# Substitutions in a nanobody directed at a UBP-type domain

The target was a UBP-type domain-containing protein, of which the sequence used may represent one domain. Its modelled site combined strands and loops, with tryptophan, leucine and valine side chains lying among charged residues.

Target sequence: MTQPRWRAEPVDGHQPVCTHQPGLPEPVSVAAATECEDCVREGTSWVHLRRCLACQHVGCCDSSPQRHATSHWQAATHPVVASAEPGERWAWCYADEVLLVPAS

Starting nanobody (VHH) sequence: QVQLVESGGGVVQPGRSLRLSCAASGFTSEDLFAGWYRQAPGKQRELVAYIIDPGGVIRYADSVKGRFTISRDNSKNTMYLQMNSLKPEDTAVYYCARIDWDGTIDWYWGQGTQVTVSS

Modelled complex:
């Protein structure tokens, strides 16, 4: 019996399904970040940071002008990004369009 | 300290438009979900429209699709619901809601704004 480390959060009254949960790191092991490397290189700003759970790329959120985390998903098709903000332990699956939160 | 405040409700004739606003204050992290719900007298609260902010997913209830538009202005920390072609059955108290992270997943609700569509 394998207990999932993440669960999909229902927002519209039905239980969502995410097929990309296996192999994700534990929520507590996801490191915070201090900068979006792409923003630094381009001279642009970020609002919040995201960490790709497949390759650890750190990009900026969709509230940021360049939306580097979404651009990374579009280019690399790595489906799950987590918050890289201190103390936040949620993730987003682009492929299944579901919010993931710690199961326990 | 956190607060959601709806505004823009009122009494209008059928066929007219209203724009609701939901101003957020006191939140220290981004919203993960923002949406509008409504409750008519004697009925259960129902989902109207929402945005799941990671990924920009927008959904509408079938009863309002094509007539209502959800949007947001992050510079004002405000979400909007543009309601066109209003019908008497749209009469309800409209609530905004938000999911945010504050050490766990938490739901937040506004106090509601009344929309009345009548001739």
């Amino acid at each position: 019996m394998t207990q999932p480390r993440w669960r999909a959060e229902p927002v519209d009254g039905h239980q969502p399904v995410c097929t990309h949960q296996p192999g994700l790191p534990e929520p507590v092991s996801v490191a915070a970040a201090t900068e979006c490397e792409d923003c630094v290189r381009e001279g642009t700003s970020w609002v919040h940071l995201r960490r790709c759970l497949a390759c650890q790329h750190v990009g900026c959120c969709d509230s940021s002008p360049q939306r580097h985390a979404t651009s990374h998903w579009q280019a690399a098709t790595h489906p799950v990004v987590a918050s890289a903000e201190p103390g936040e332990r949620w993730a987003w699956c682009y492929a299944d369009e579901v919010l993931l939160v710690p199961a326990s | 300290q956190v607060q959601l405040v709806e505004s823009g409700g009122g009494v209008v004739q059928p066929g007219r438009s209203l724009r609701l606003s939901c101003a957020a204050s006191g939140f220290t992290s981004e919203d993960l979900f923002a949406g509008w719900y409504r409750q008519a007298p004697g009925k259960q609260r129902e989902l109207v429209a929402y945005i799941i902010d990671p990924g920009g997913v927008i959904r509408y209830a079938d009863s309002v699709k094509g007539r209502f538009t959800i949007s947001r202005d992050n510079s004002k920390n405000t979400m909007y619901l543009q309601m066109n072609s209003l019908k008497p059955e749209d009469t309800a108290v409209y609530y905004c809601a938000r999911i945010d992270w504050d050490g766990t997943i938490d739901w937040y609700w506004g106090q509601g704004t009344q929309v009345t569509v009548s001739s």

All structures and outcomes here were computed, not measured. Numbering is sequential along each chain and follows no antibody scheme. Each mutant was built on the running best and compared with it.

## Mutant 1: E30P

The predicted effect of E30P on binding was neutral. In CDR1, Glu30 had formed a salt bridge with target Arg50 and rested against His48 and Trp90, whereas proline only grazed His48. New hydrogen bonds, from binder Ser29 to target Glu88 and from the binder Gly55 backbone to target Asp62, may have compensated. The starting design remained the running best.

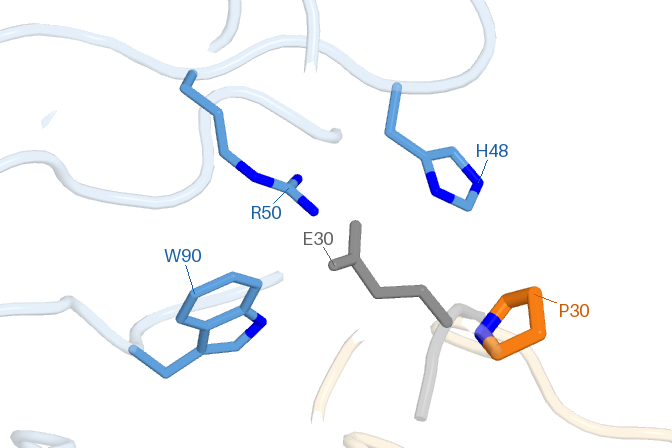
E30P is shown with target His48, Arg50 and Trp90, with the old side chain gray, the new one orange and target residues blue. Dashes in these pictures mark polar contacts in a single prediction; a bond that most other predictions lack is treated as absent in the text.

## Mutant 2: D53T

D53T was predicted to be better and was carried forward. Asp53 in CDR2 had brushed target Asp62 and Ser63, while threonine made no lasting contact. The benefit may therefore have come from removing a negative charge near a target carboxylate.

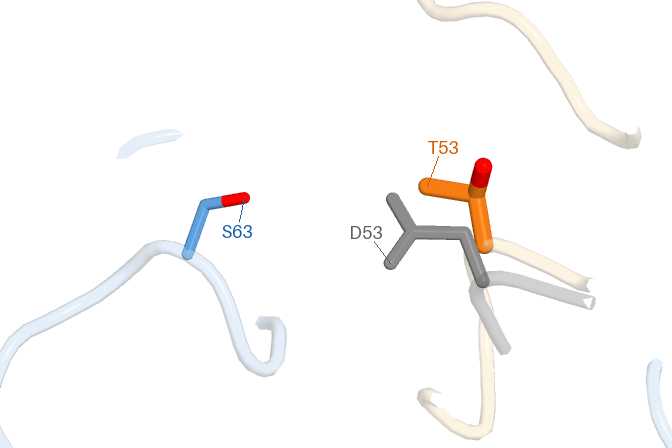
D53T is shown with target Ser63.

## Mutant 3: W101S

With W101S, the binder was predicted to hold the target less firmly. Trp101 in CDR3 had hydrogen-bonded to the backbone of target Gly87 and lain against the loop residues Glu88, Arg89, Trp90 and Pro102. Serine offered only a hydrogen bond to Glu88, probably a poor exchange for the broad indole surface. Binder Glu30 also came near the like charge of target Glu88. Tryptophan was retained.

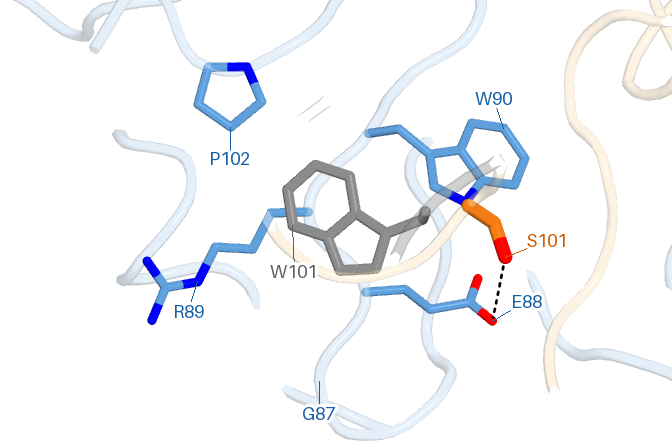
W101S is shown with target Gly87, Glu88, Arg89, Trp90 and Pro102.

## Mutant 4: E30W

The computed effect of E30W was detrimental, so Glu30 stayed. In the running best, this CDR1 glutamate hydrogen-bonded to target His48 and paired with Arg50, but tryptophan only skimmed His48. Proline had lost the same salt bridge without penalty, which suggested that the bulky ring, or the lack of compensating bonds, made the difference.

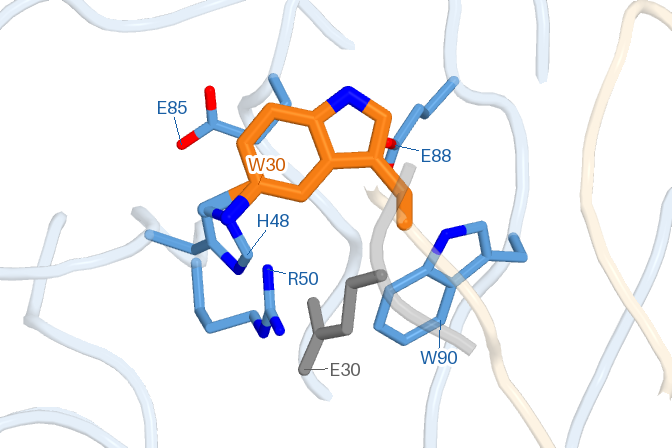
E30W is shown with target His48, Arg50, Glu85, Glu88 and Trp90.

## Mutant 5: W101Y

For W101Y, the prediction was worse, and the substitution was dropped. Tyrosine preserved the CDR3 hydrogen bond to the target Gly87 backbone and the packing against Glu88, Arg89 and Trp90, but lost Pro102. Its single ring apparently covered this surface less fully than the indole.

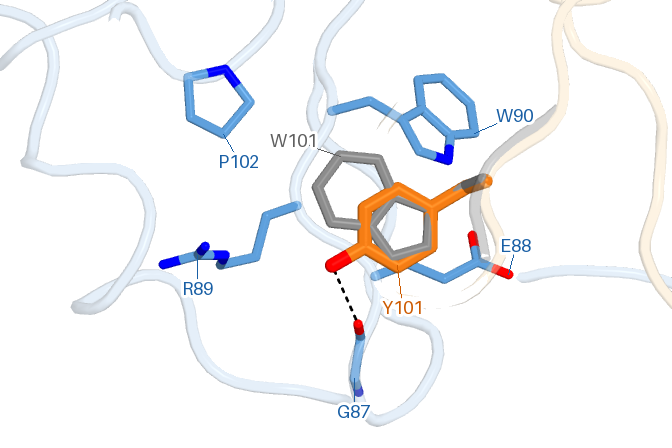
W101Y is shown with target Gly87, Glu88, Arg89, Trp90 and Pro102.

## Mutant 6: P54F

With P54F, the modelled hold on the target weakened. Pro54 in CDR2 sat against target Trp90 and Trp92, and phenylalanine kept both while reaching Leu99. The backbones of binder Gly55 and Gly56 gained hydrogen bonds to target Asp62, while binder Tyr50 left target Val11. Proline, which was kept, may have shaped the loop in a way that outweighed the added contacts.

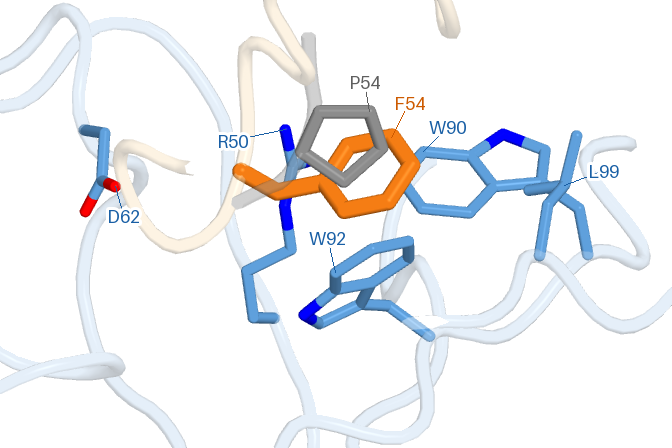
P54F is shown with target Arg50, Asp62, Trp90, Trp92 and Leu99.

## Mutant 7: P54L

P54L had a detrimental effect on predicted binding and was set aside. Leucine met target Trp90 and Trp92 as proline had, but binder Tyr50 again lost target Val11. A larger hydrophobic side chain seemed unable to replace the compact, rigid proline ring.

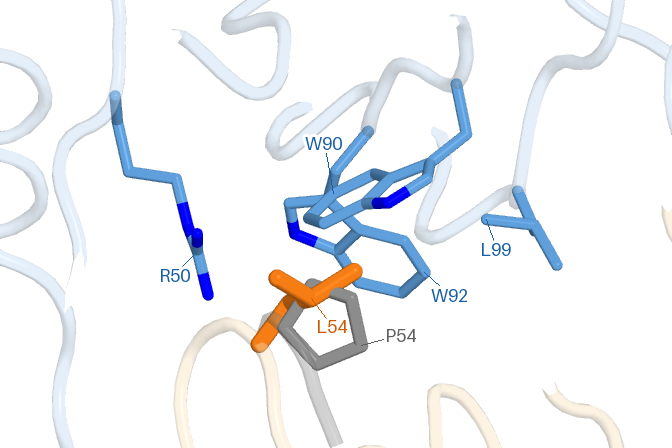
P54L is shown with target Arg50, Trp90, Trp92 and Leu99.

## Mutant 8: D100G

D100G made no clear difference to the prediction and was not adopted. Neither aspartate nor glycine at this CDR3 position engaged the target consistently, which probably explained the tolerance. Binder Glu30 approached the similarly charged target Glu88 without evident net cost.

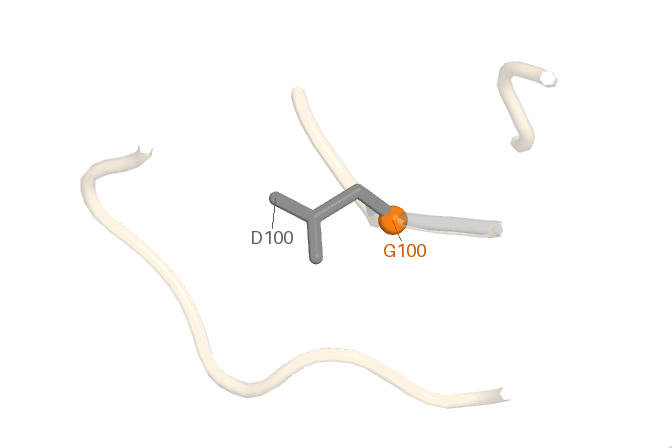
D100G is shown with no target residue near enough to draw.

## Mutant 9: G56N

With G56N, the binder was expected to hold the target more firmly, and Asn56 joined Thr53 in the running best. Glycine and asparagine at this CDR2 position both made only glancing contact with target Asp62, while binder Tyr50 shifted from target Val11 to Asp12. These contacts did not readily explain the gain.

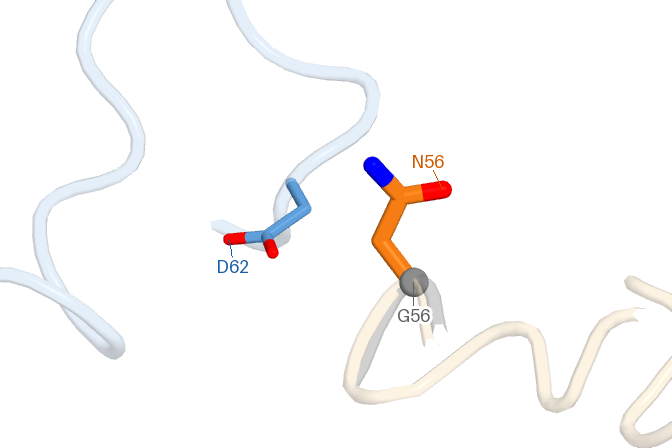
G56N is shown with target Asp62.

## Mutant 10: F33Y

The modelled effect of F33Y was neutral, leaving Phe33 in place. Both rings at this CDR1 position leaned on target Val11, and tyrosine added a hydrogen bond to its backbone. That bond may only have repaid the cost of taking the hydroxyl out of water.

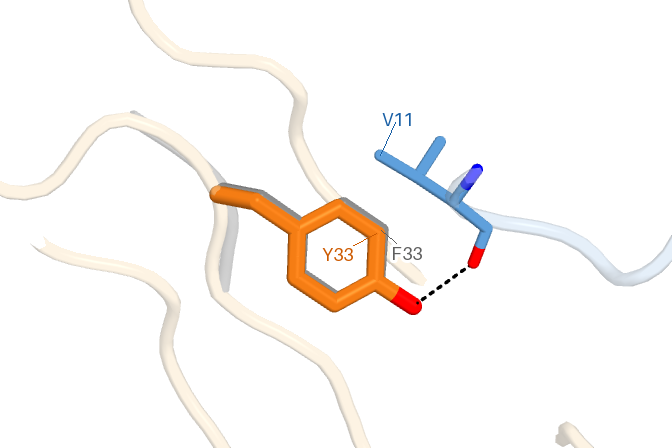
F33Y is shown with target Val11.

## Mutant 11: W101N

W101N was predicted to be far worse and was discarded. Asparagine in CDR3 still touched target Glu88 but gave up the bond to Gly87 and the packing against Arg89, Trp90 and Pro102, although binder Tyr50 regained target Val11. Loss of the large ring was the likely cause, though the contacts did not establish why the penalty exceeded that for serine.

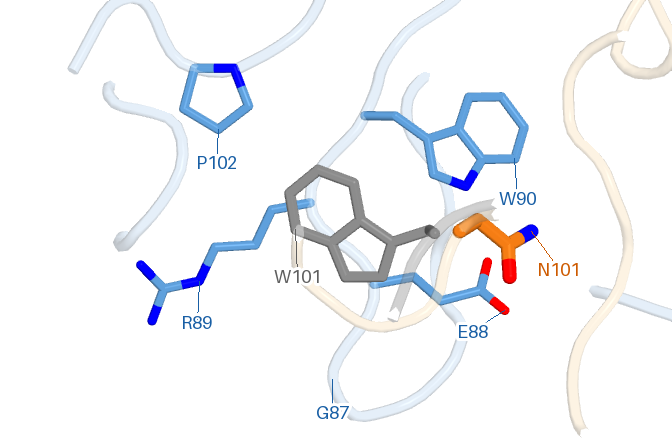
W101N is shown with target Gly87, Glu88, Arg89, Trp90 and Pro102.

## Mutant 12: I52R

With I52R, the binder was predicted to hold the target far less firmly, and the running best was unchanged. Ile52 in CDR2 had rested on target Trp92. The arginine mutant could not be placed reliably, so its contacts were unknown. One plausible reason was the cost of burying a charge against a hydrophobic strand surface.

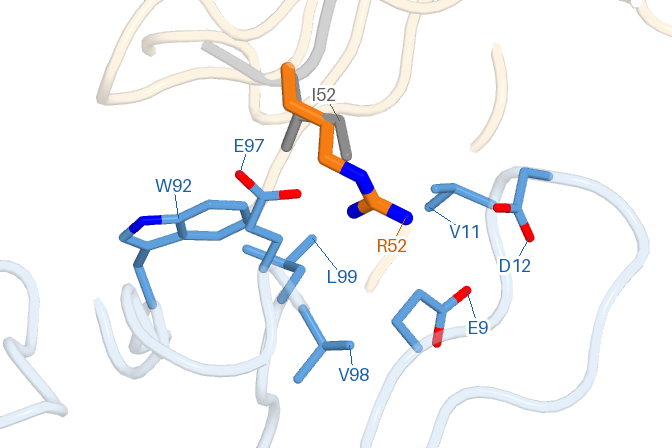
I52R is overlaid on the earlier design's pose, with target residues including Val11, Trp92, Glu97 and Leu99.

## Mutant 13: P54L alongside Asn56

The computed effect of P54L was detrimental in this background too, and proline stayed. Leucine kept target Trp90 and Trp92. Binder Asn56 gained a hydrogen bond to target Asp62 and binder Ile99 reached target Leu99, while binder Tyr50 lost target Asp12. The repeated penalty, despite new contacts, supported a structural role for proline in CDR2.

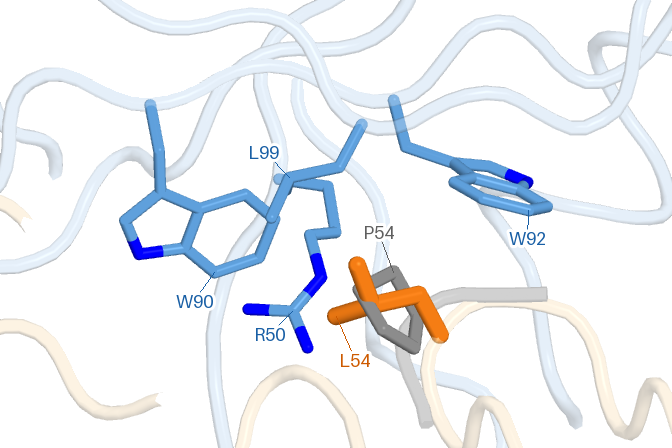
P54L is shown with target Arg50, Trp90, Trp92 and Leu99.

## Mutant 14: I52F

For I52F, the prediction was better, and Phe52 entered the running best. Where isoleucine had met only target Trp92, the CDR2 phenylalanine spanned Val11, Trp92 and Leu99. Binder Leu47 gained target Val11 and binder Ile99 gained target Leu99, while binder Tyr50 left target Asp12. An uncharged ring probably filled this hydrophobic patch more completely, without the burial cost of arginine.

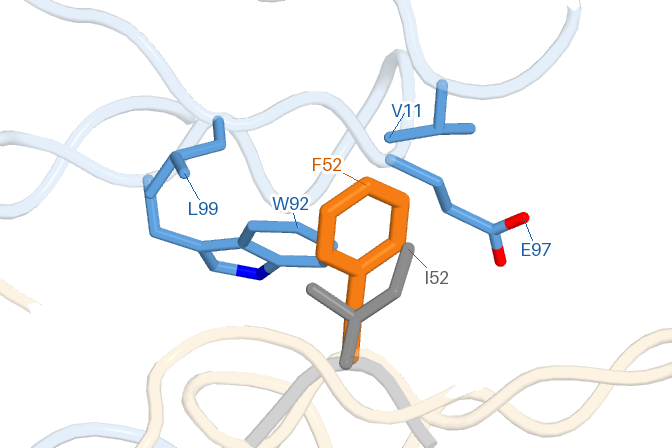
I52F is shown with target Val11, Trp92, Glu97 and Leu99.

## Mutant 15: W107H

With W107H, the binder was expected to hold the target about as firmly, and the substitution was not kept. Histidine preserved this CDR3 position's hydrogen bond to target Glu9 but not its packing against Val11. Binder Ile105 gained target Glu9, while binder Leu47 and Ile99 lost target Val11 and Leu99, respectively. A smaller ring able to hydrogen-bond appeared sufficient.

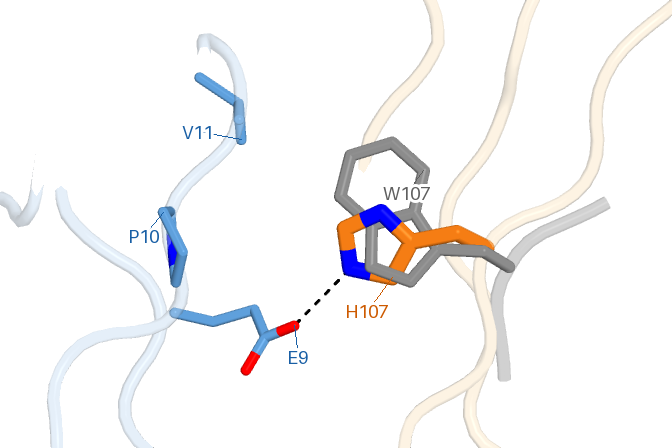
W107H is shown with target Glu9, Pro10 and Val11.

## Mutant 16: L32F

The predicted effect of L32F was strongly detrimental, so leucine remained. Leu32 in CDR1 had contacted target Trp90 and Leu99, whereas phenylalanine reached only Trp90. Binder Tyr50 replaced binder Leu47 against target Val11, and the binder Gly55 backbone bonded to target Asp62. The flat, larger ring may have fitted poorly in a space suited to a branched side chain.

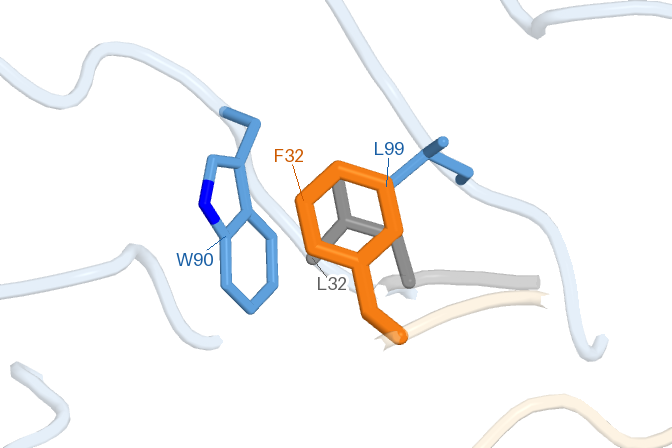
L32F is shown with target Trp90 and Leu99.

## Mutant 17: R59H

R59H left the prediction about the same and was not carried forward. Arg59 in CDR2 had formed a salt bridge with target Glu97, while histidine had no persistent partner. Binder Tyr50 again took over from Leu47 at target Val11. The salt bridge seemed to add little, as is common when water competes for the charges.

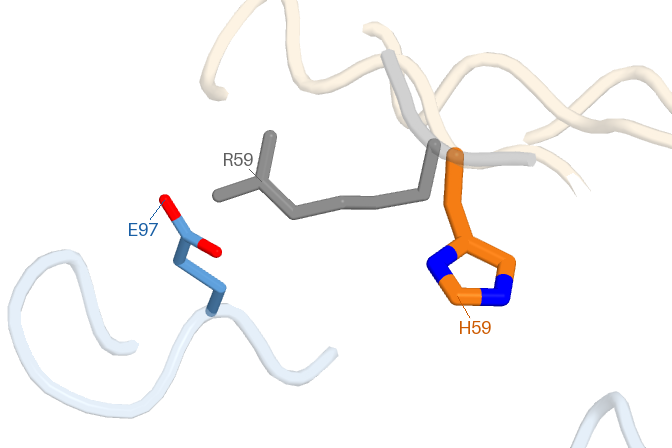
R59H is shown with target Glu97.

## Mutant 18: F33Y alongside Phe52

With F33Y, the modelled hold was again about as firm, and Phe33 was retained. The CDR1 tyrosine lay against target Val11 as phenylalanine had, this time without a backbone hydrogen bond, and binder Leu47 lost its contact there. The hydroxyl appeared dispensable in both backgrounds.

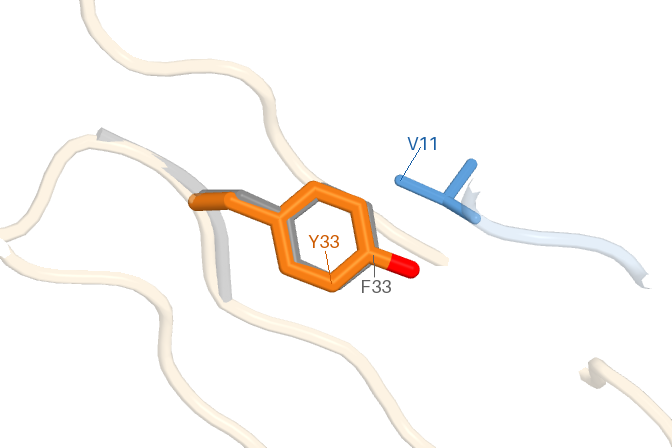
F33Y is shown with target Val11.

## Mutant 19: G55Y

G55Y had a detrimental effect on computed binding and was not adopted. Gly55 in CDR2 had lightly touched target Asp62, Trp92 and Tyr94. Tyrosine pressed against these and Trp90, and hydrogen-bonded to target Arg50. However, binder Pro54 lost target Trp92, binder Leu47 lost target Val11, and binder Glu30 neared the like-charged target Glu88. The added bulk probably disturbed more valuable packing nearby.

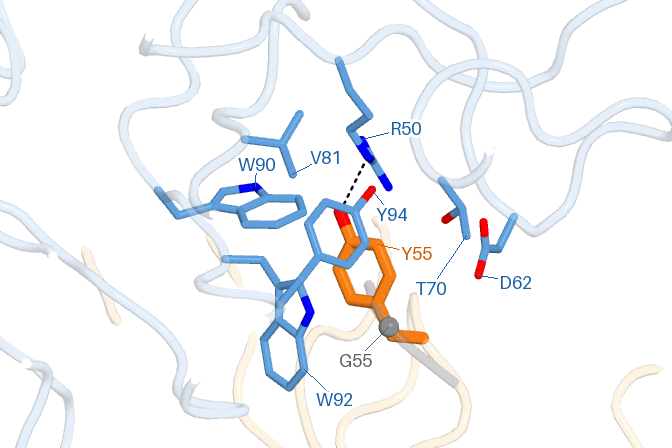
G55Y is shown with target residues including Arg50, Asp62, Trp90, Trp92 and Tyr94.

## The design combining I52F, D53T and G56N

The overall best was mutant 14, which carried three CDR2 substitutions. It was predicted to bind far better than the starting design, and its interface was modelled with confidence.

Final sequence: QVQLVESGGGVVQPGRSLRLSCAASGFTSEDLFAGWYRQAPGKQRELVAYIFTPGNVIRYADSVKGRFTISRDNSKNTMYLQMNSLKPEDTAVYYCARIDWDGTIDWYWGQGTQVTVSS

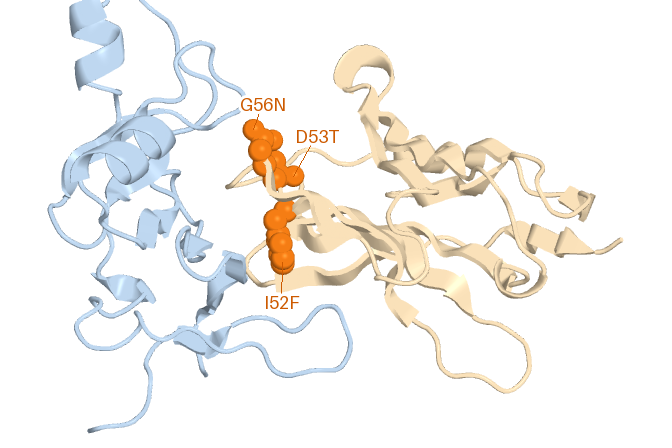
The whole complex is shown with the target pale blue, the binder pale orange and the side chains introduced by I52F, D53T and G56N as orange spheres.

## What the predictions favored

The predictions favored closely fitted hydrophobic contact with target Val11, Trp90, Trp92 and Leu99. On the binder, this meant an aromatic phenylalanine at 52, a branched leucine at 32 and a compact proline at 54. Position 101 did best with tryptophan, which covered the target loop from Gly87 to Trp90 and reached Pro102. Near target Asp62, neutral polar residues were preferred at binder positions 53 and 56, for less certain reasons.

Binder positions 30, 33, 59, 100 and 107 each tolerated a substitution without benefit, and neither salt bridge appeared essential on its own. The predictions argued against arginine at 52, an acidic residue at 53, smaller side chains at 101, and added bulk at 30, 32, 54 or 55, even where that bulk made new contacts.